# Shaping a Minibinder Against an HPt Domain Protein

The target is an HPt domain-containing protein from Planctomycetota, possibly represented here by a single domain. Its site is a largely helical surface mixing hydrophobic and polar side chains.

Target sequence: MISPKPDNKYLGDIMAQKESTIANIGCPIYWWDIFGRIGDESIITEFAVSFLKNGETLMLSLKSAVNAHSPEQIELYAHALKGSASNIGAVPLAKKAWLLEKDASEKNLDNTSEQLRAIEDEYLHLKSLLEQPDWIECSKQAAGTCVS

Starting binder, 75 residues: QKLTPEEIREAFNYIKKKVKIEDEEDQDSVESALYFAFDIGSLEKAIKFFDKILKNTPKYKELKKLFVEFLKKIL

Initially, the binder's first helix rests against target Leu76, Tyr77 and Ala80, its second reaches target His79 and Phe47, and its third meets target Asp40, Ile43 and Glu46. Each substitution is made in the incumbent, the best design so far. All structures and binding effects are computed estimates awaiting experimental confirmation.

## Step 1: Ser32Pro

When it comes to Ser32Pro, predicted binding gets worse. Binder Ser32, in helix 2, only grazes target Asn87, yet the proline variant cannot be placed reliably. Proline lacks a backbone amide hydrogen and probably disturbs the helix.

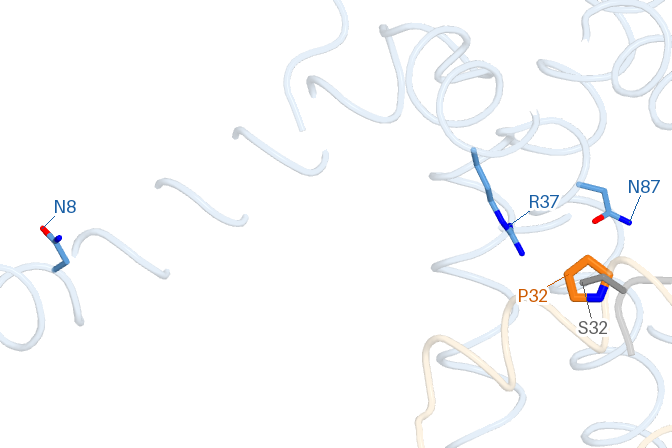
Ser32Pro near target Asn8, Arg37 and Asn87, with the old side chain gray, the new orange and target residues blue. In every panel, a dashed line is a polar contact in that particular model; the text goes by what most predictions agree on, which may be fewer bonds.

## Step 2: Ile53Met

With Ile53Met, the binder is expected to bind much like the incumbent, which stays. In helix 3, isoleucine has no lasting target contact, whereas flexible methionine reaches target Arg37. The binder shifts and its Asp39 hydrogen-bonds to target Ser50, without net benefit.

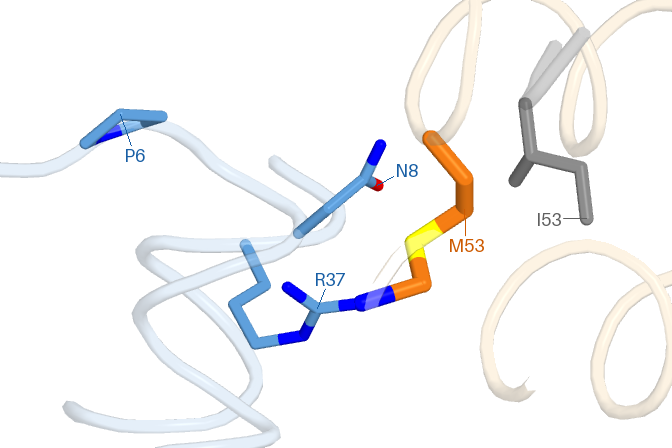
Ile53Met near target Pro6, Asn8 and Arg37.

## Step 3: Arg9Phe

In the case of Arg9Phe, modelled binding suffers. Binder Arg9, in helix 1, lies against target Leu76; with phenylalanine, no dependable arrangement emerges. A rigid ring may fit poorly where a flexible chain serves.

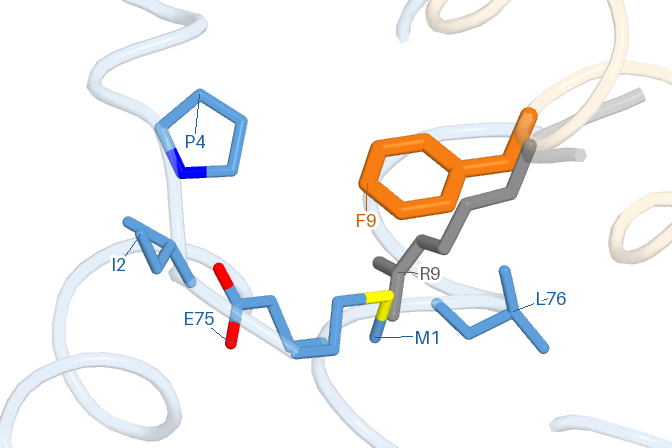
Arg9Phe near target Met1, Ile2, Pro4, Glu75 and Leu76.

## Step 4: Ser32Val

As for Ser32Val, computed binding weakens. Serine's light touch on target Asn87 gives way to an uncertain placement. Valine, like proline, removes the hydroxyl and suits helices poorly, so either property could matter.

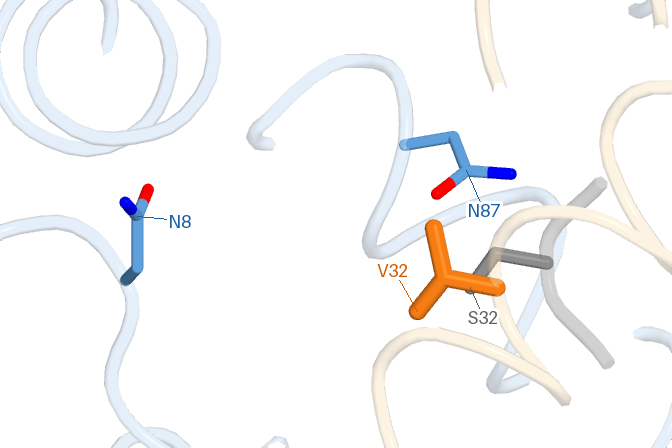
Ser32Val near target Asn8 and Asn87.

## Step 5: Phe49Asp

Carrying Phe49Asp, the binder is predicted to hold more loosely. Its helix 3 phenylalanine covers target Ile43 and Phe47, while aspartate yields no convincing complex. Burying a charge against this hydrophobic patch is probably costly.

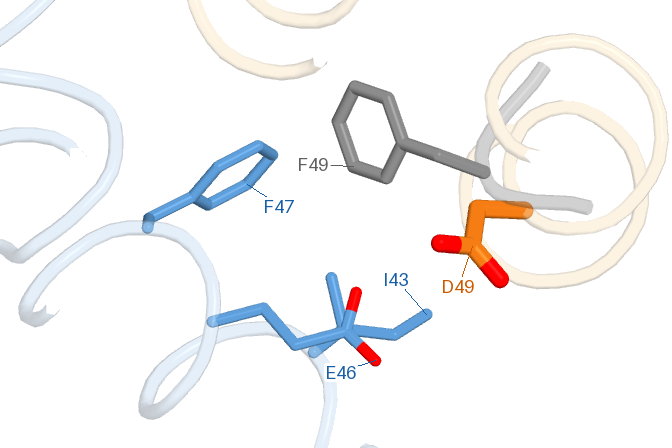
Phe49Asp near target Ile43, Glu46 and Phe47.

## Step 6: Asp26Asn

On the matter of Asp26Asn, predicted binding is essentially unaffected, and the incumbent stays. Neutralizing this helix 2 residue removes its salt bridge to target Lys5, while binder Asp39 trades packing against target Ser50 for a backbone hydrogen bond. The bridge appears dispensable.

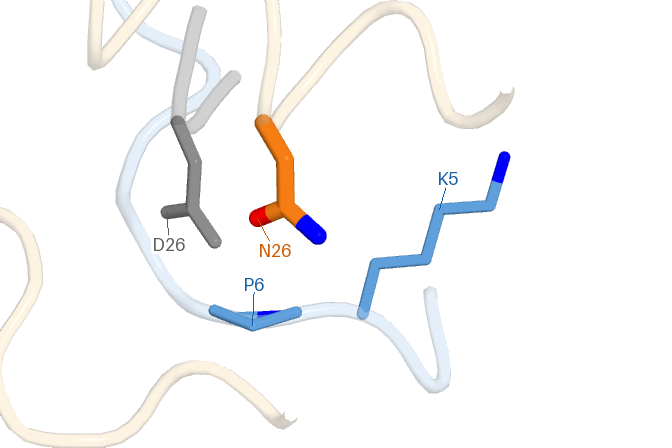
Asp26Asn near target Lys5 and Pro6.

## Step 7: Ile53Asp

When it comes to Ile53Asp, modelled binding gets worse. Isoleucine has no steady target partner, and the variant's placement is unreliable, so contacts offer no explanation. Since methionine is tolerated, the binder's own fold may need a hydrophobic residue here.

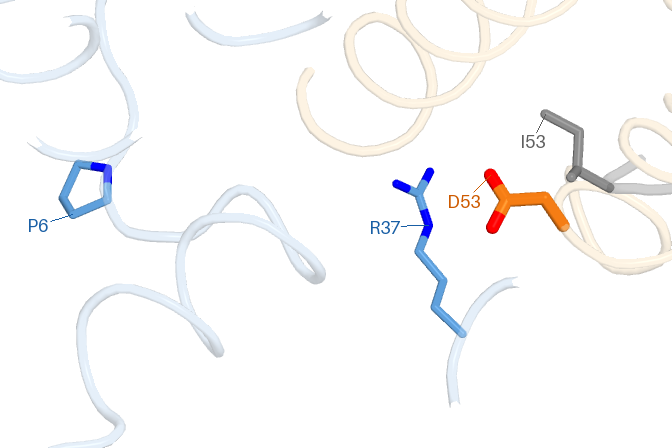
Ile53Asp near target Pro6 and Arg37.

## Step 8: Phe36Ala

With Phe36Ala, predicted affinity roughly matches the incumbent's, so phenylalanine stays. This helix 2 position loses target Glu46 but keeps Phe47. The binder shifts: its Ile40 meets target Phe47, and its Lys48 replaces Lys52 in bridging to target Asp40, perhaps compensating for the missing ring.

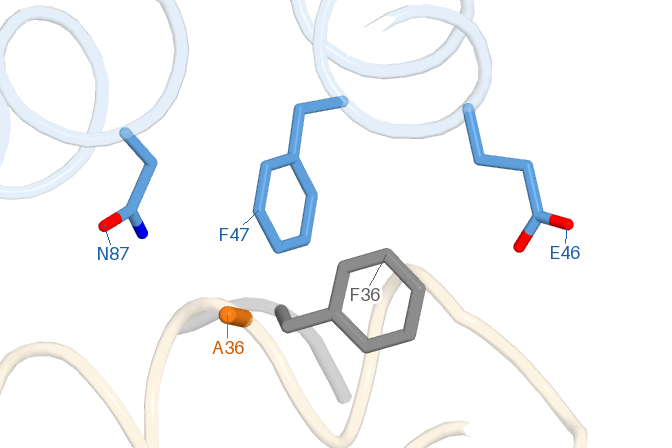
Phe36Ala near target Glu46, Phe47 and Asn87.

## Step 9: Arg9Pro

Under Arg9Pro, computed binding suffers. The arginine resting on target Leu76 is gone, and no trustworthy complex results. Proline may also bend helix 1, though the phenylalanine result suggests that arginine itself matters.

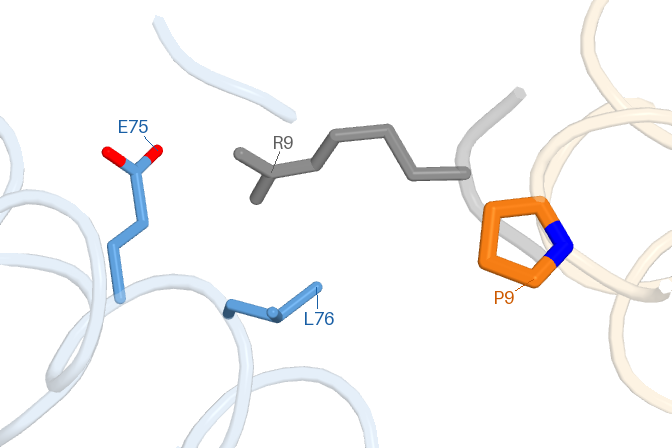
Arg9Pro near target Glu75 and Leu76.

## Step 10: Phe38Tyr

As for Phe38Tyr, predicted binding gets far better, and the variant becomes the incumbent. In helix 2, phenylalanine makes no persistent target contact; tyrosine lies against target Asn54, with a backbone hydrogen bond between them. Its more polar ring plausibly suits this amide neighbor.

Elsewhere, binder Ser32 gains a hydrogen bond to target Arg37, binder Tyr35 meets target Gly83, and binder Asp39 moves its packing from target Ser50 to Phe47. Binder Phe49 leaves target Ile43 and Phe47. The benefit may therefore reflect a broad rearrangement.

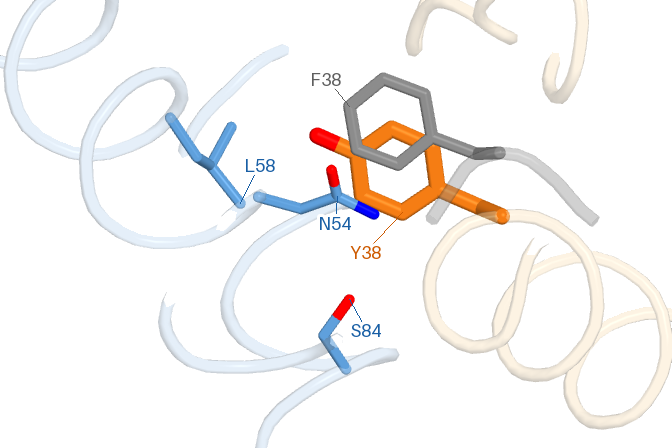
Phe38Tyr near target Asn54, Leu58 and Ser84.

## Step 11: Ile40Val

With Ile40Val, the binder is expected to hold far more loosely. Isoleucine in helix 2 rests on target Glu46 and Phe47; valine, one carbon smaller, merely brushes Glu46. The binder shifts and, despite new contacts elsewhere, its Ser32 loses hydrogen bonds to target Arg37 and Asn87. Isoleucine's reach apparently helps seat the helix.

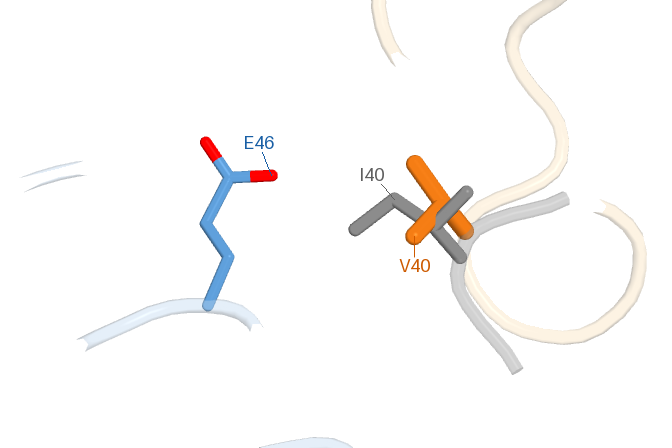
Ile40Val near target Glu46, with the old binder overlaid on the new pose.

## Step 12: Lys52Arg

On the matter of Lys52Arg, modelled binding improves, and arginine is carried forward alongside binder Tyr38. This helix 3 position retains packing against target Ile38 and Gly39 and adds a hydrogen bond to the backbone of target Gly36. Arginine's guanidinium group is well suited to donating such bonds, which may explain the gain. Binder Asp39 also acquires a hydrogen bond to target Asn54.

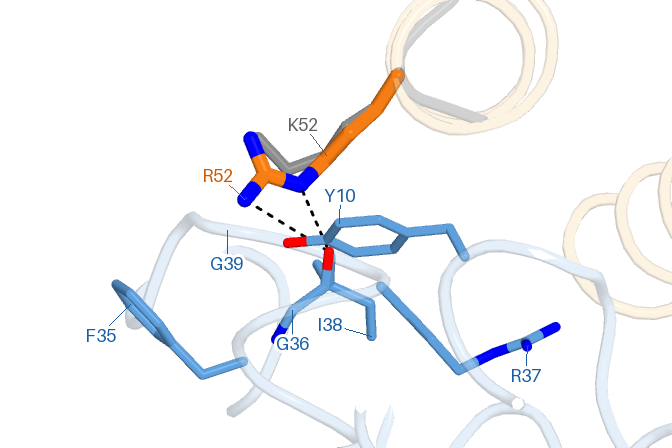
Lys52Arg near target Gly36, Arg37, Ile38 and Gly39, with the old binder overlaid on the new pose.

## Step 13: Ser29Leu

When it comes to Ser29Leu, computed binding gets worse. Serine in helix 2 has no regular target partner, and leucine only skims target Asp7 and Arg37. Binder Ser32 loses hydrogen bonds to target Arg37 and Asn87, as does binder Tyr38 to target Asn54, suggesting that the added bulk unsettles the helix's fit.

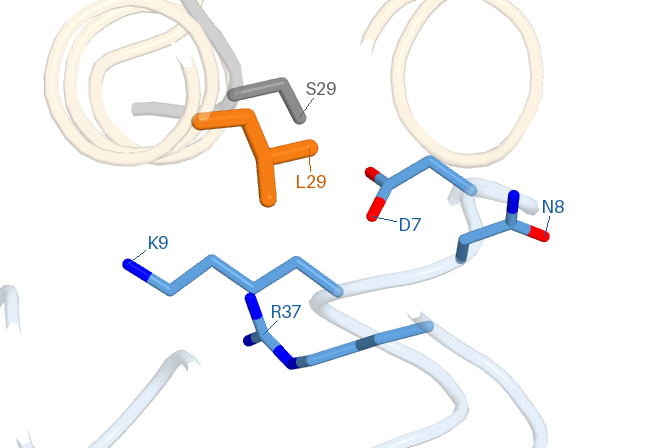
Ser29Leu near target Asp7, Asn8, Lys9 and Arg37.

## Step 14: Arg52Leu

Carrying Arg52Leu, the binder is predicted to bind much more weakly. Leucine's side chain cannot hydrogen-bond to target Gly36 and makes only glancing contact with target Ile38, Asp40 and Ile43. Binder Ser32 and Tyr38 also lose hydrogen bonds. Length and positive charge, shared by lysine and arginine, seem valuable here.

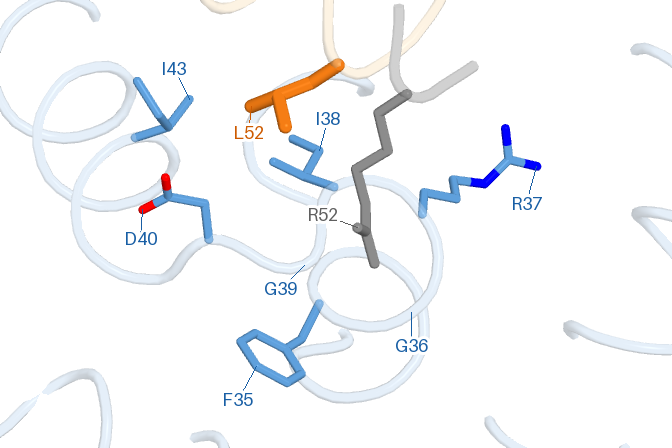
Arg52Leu near target Gly36, Ile38, Gly39, Asp40 and Ile43.

## Step 15: Gly41Lys

In the case of Gly41Lys, predicted binding improves, and lysine joins the incumbent. Glycine, in the loop after helix 2, makes no sustained target contact, whereas lysine hydrogen-bonds to target Asn54. This probably reinforces the polar cluster formed there by binder Tyr38 and Asp39.

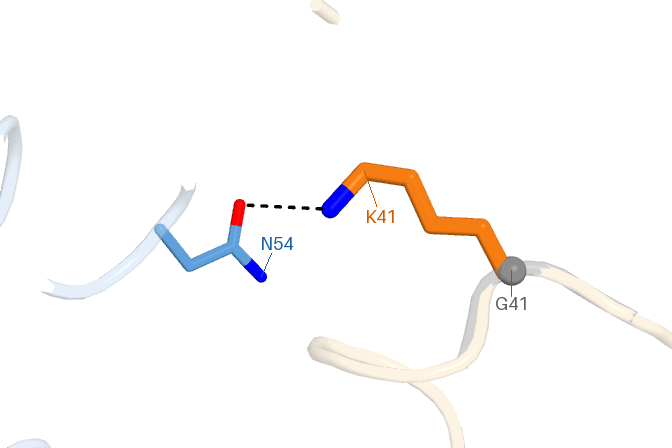
Gly41Lys near target Asn54.

## Step 16: Phe36Ile

As for Phe36Ile, modelled binding gets far worse. The ring now lies against target Ile38 and Phe47; with isoleucine, the binder finds no credible placement. Alanine's earlier tolerance suggests that either isoleucine's branched shape fits badly or the rearranged interface depends more on the ring.

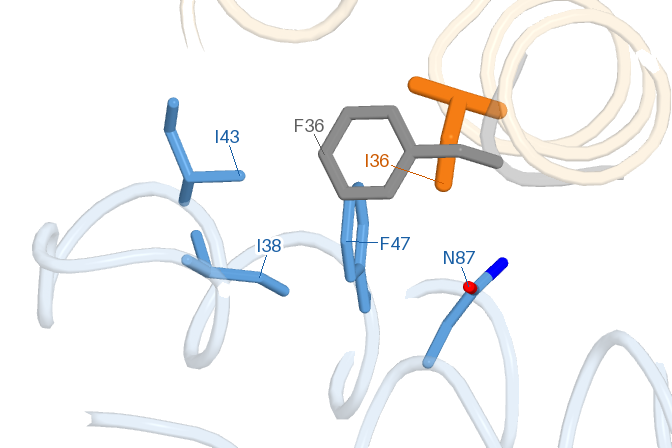
Phe36Ile near target Ile38, Ile43, Phe47 and Asn87.

## Step 17: Tyr35Phe

With Tyr35Phe, the binder is expected to hold far less tightly. Both rings pack from helix 2 against target His79, Ala80 and Gly83, so direct contacts do not explain the drop. The hydroxyl may help position the helix: without it, binder Ser32 and Tyr38 lose backbone hydrogen bonds with target Asn87 and Asn54, respectively.

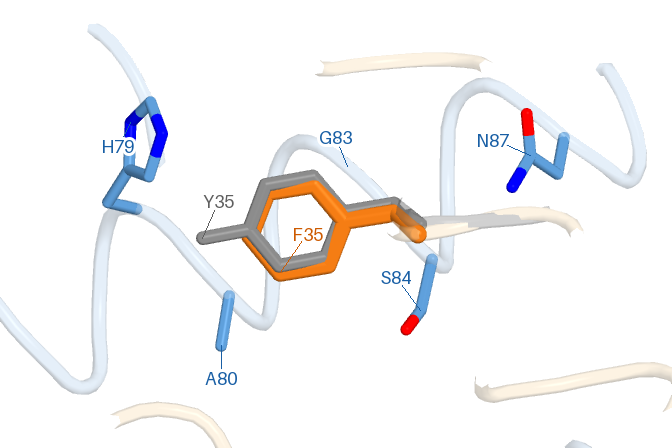
Tyr35Phe near target His79, Ala80, Gly83, Ser84 and Asn87.

## Step 18: Phe49Tyr

On the matter of Phe49Tyr, computed binding suffers greatly. Phenylalanine now rests on target Arg37 and Ile38; tyrosine keeps Ile38 but exchanges Arg37 for a hydrogen bond to target Asn87. Binder Arg52 switches its bond from the backbone of target Gly36 to that of Ile38, and binder Phe36 leaves target Ile38 for Ile43. Accommodating the hydroxyl apparently costs more than it returns.

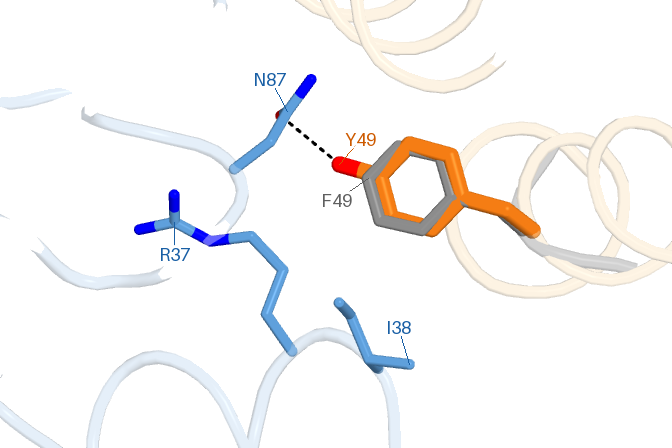
Phe49Tyr near target Arg37, Ile38 and Asn87.

## What the target wants

The best design carries Phe38Tyr/Gly41Lys/Lys52Arg and is predicted to bind far better than the start, with a confidently modelled interface.

Final sequence: QKLTPEEIREAFNYIKKKVKIEDEEDQDSVESALYFAYDIKSLEKAIKFFDRILKNTPKYKELKKLFVEFLKKIL

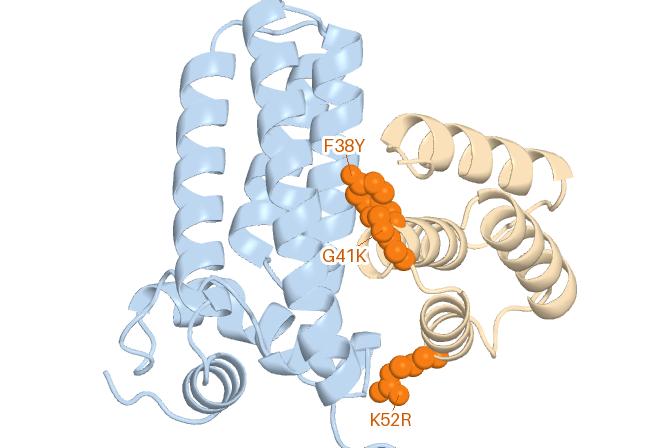
The final complex, with the target pale blue, the binder pale orange and the Phe38Tyr/Gly41Lys/Lys52Arg side chains as orange spheres.

The predictions favor an interface centered on binder helix 2. For packing, it needs tyrosine at 35 against target His79, Ala80 and Gly83, phenylalanine at 36 against target Ile38 and Phe47, and isoleucine at 40 against target Glu46 and Phe47. Hydrogen bonds flank this center: small, polar binder Ser32 engages target Arg37 and Asn87, while binder Tyr38, Asp39 and the loop's Lys41 converge on target Asn54.

On the other helices, the predictions favor binder Arg9 along target Leu76, nonpolar binder Phe49 against target Arg37 and Ile38, and a long hydrogen-bond donor, binder Arg52, at the backbone of target Gly36.

Within the binder, they disfavor proline at 9 or 32, a ring at 9, added bulk at 29, β-branching at 32 or 36, aspartate at 49 or 53, and shorter side chains at 40 or 52. Aromatic hydroxyls must be judged by position: the predictions favor them at 35 and 38, but not at 49.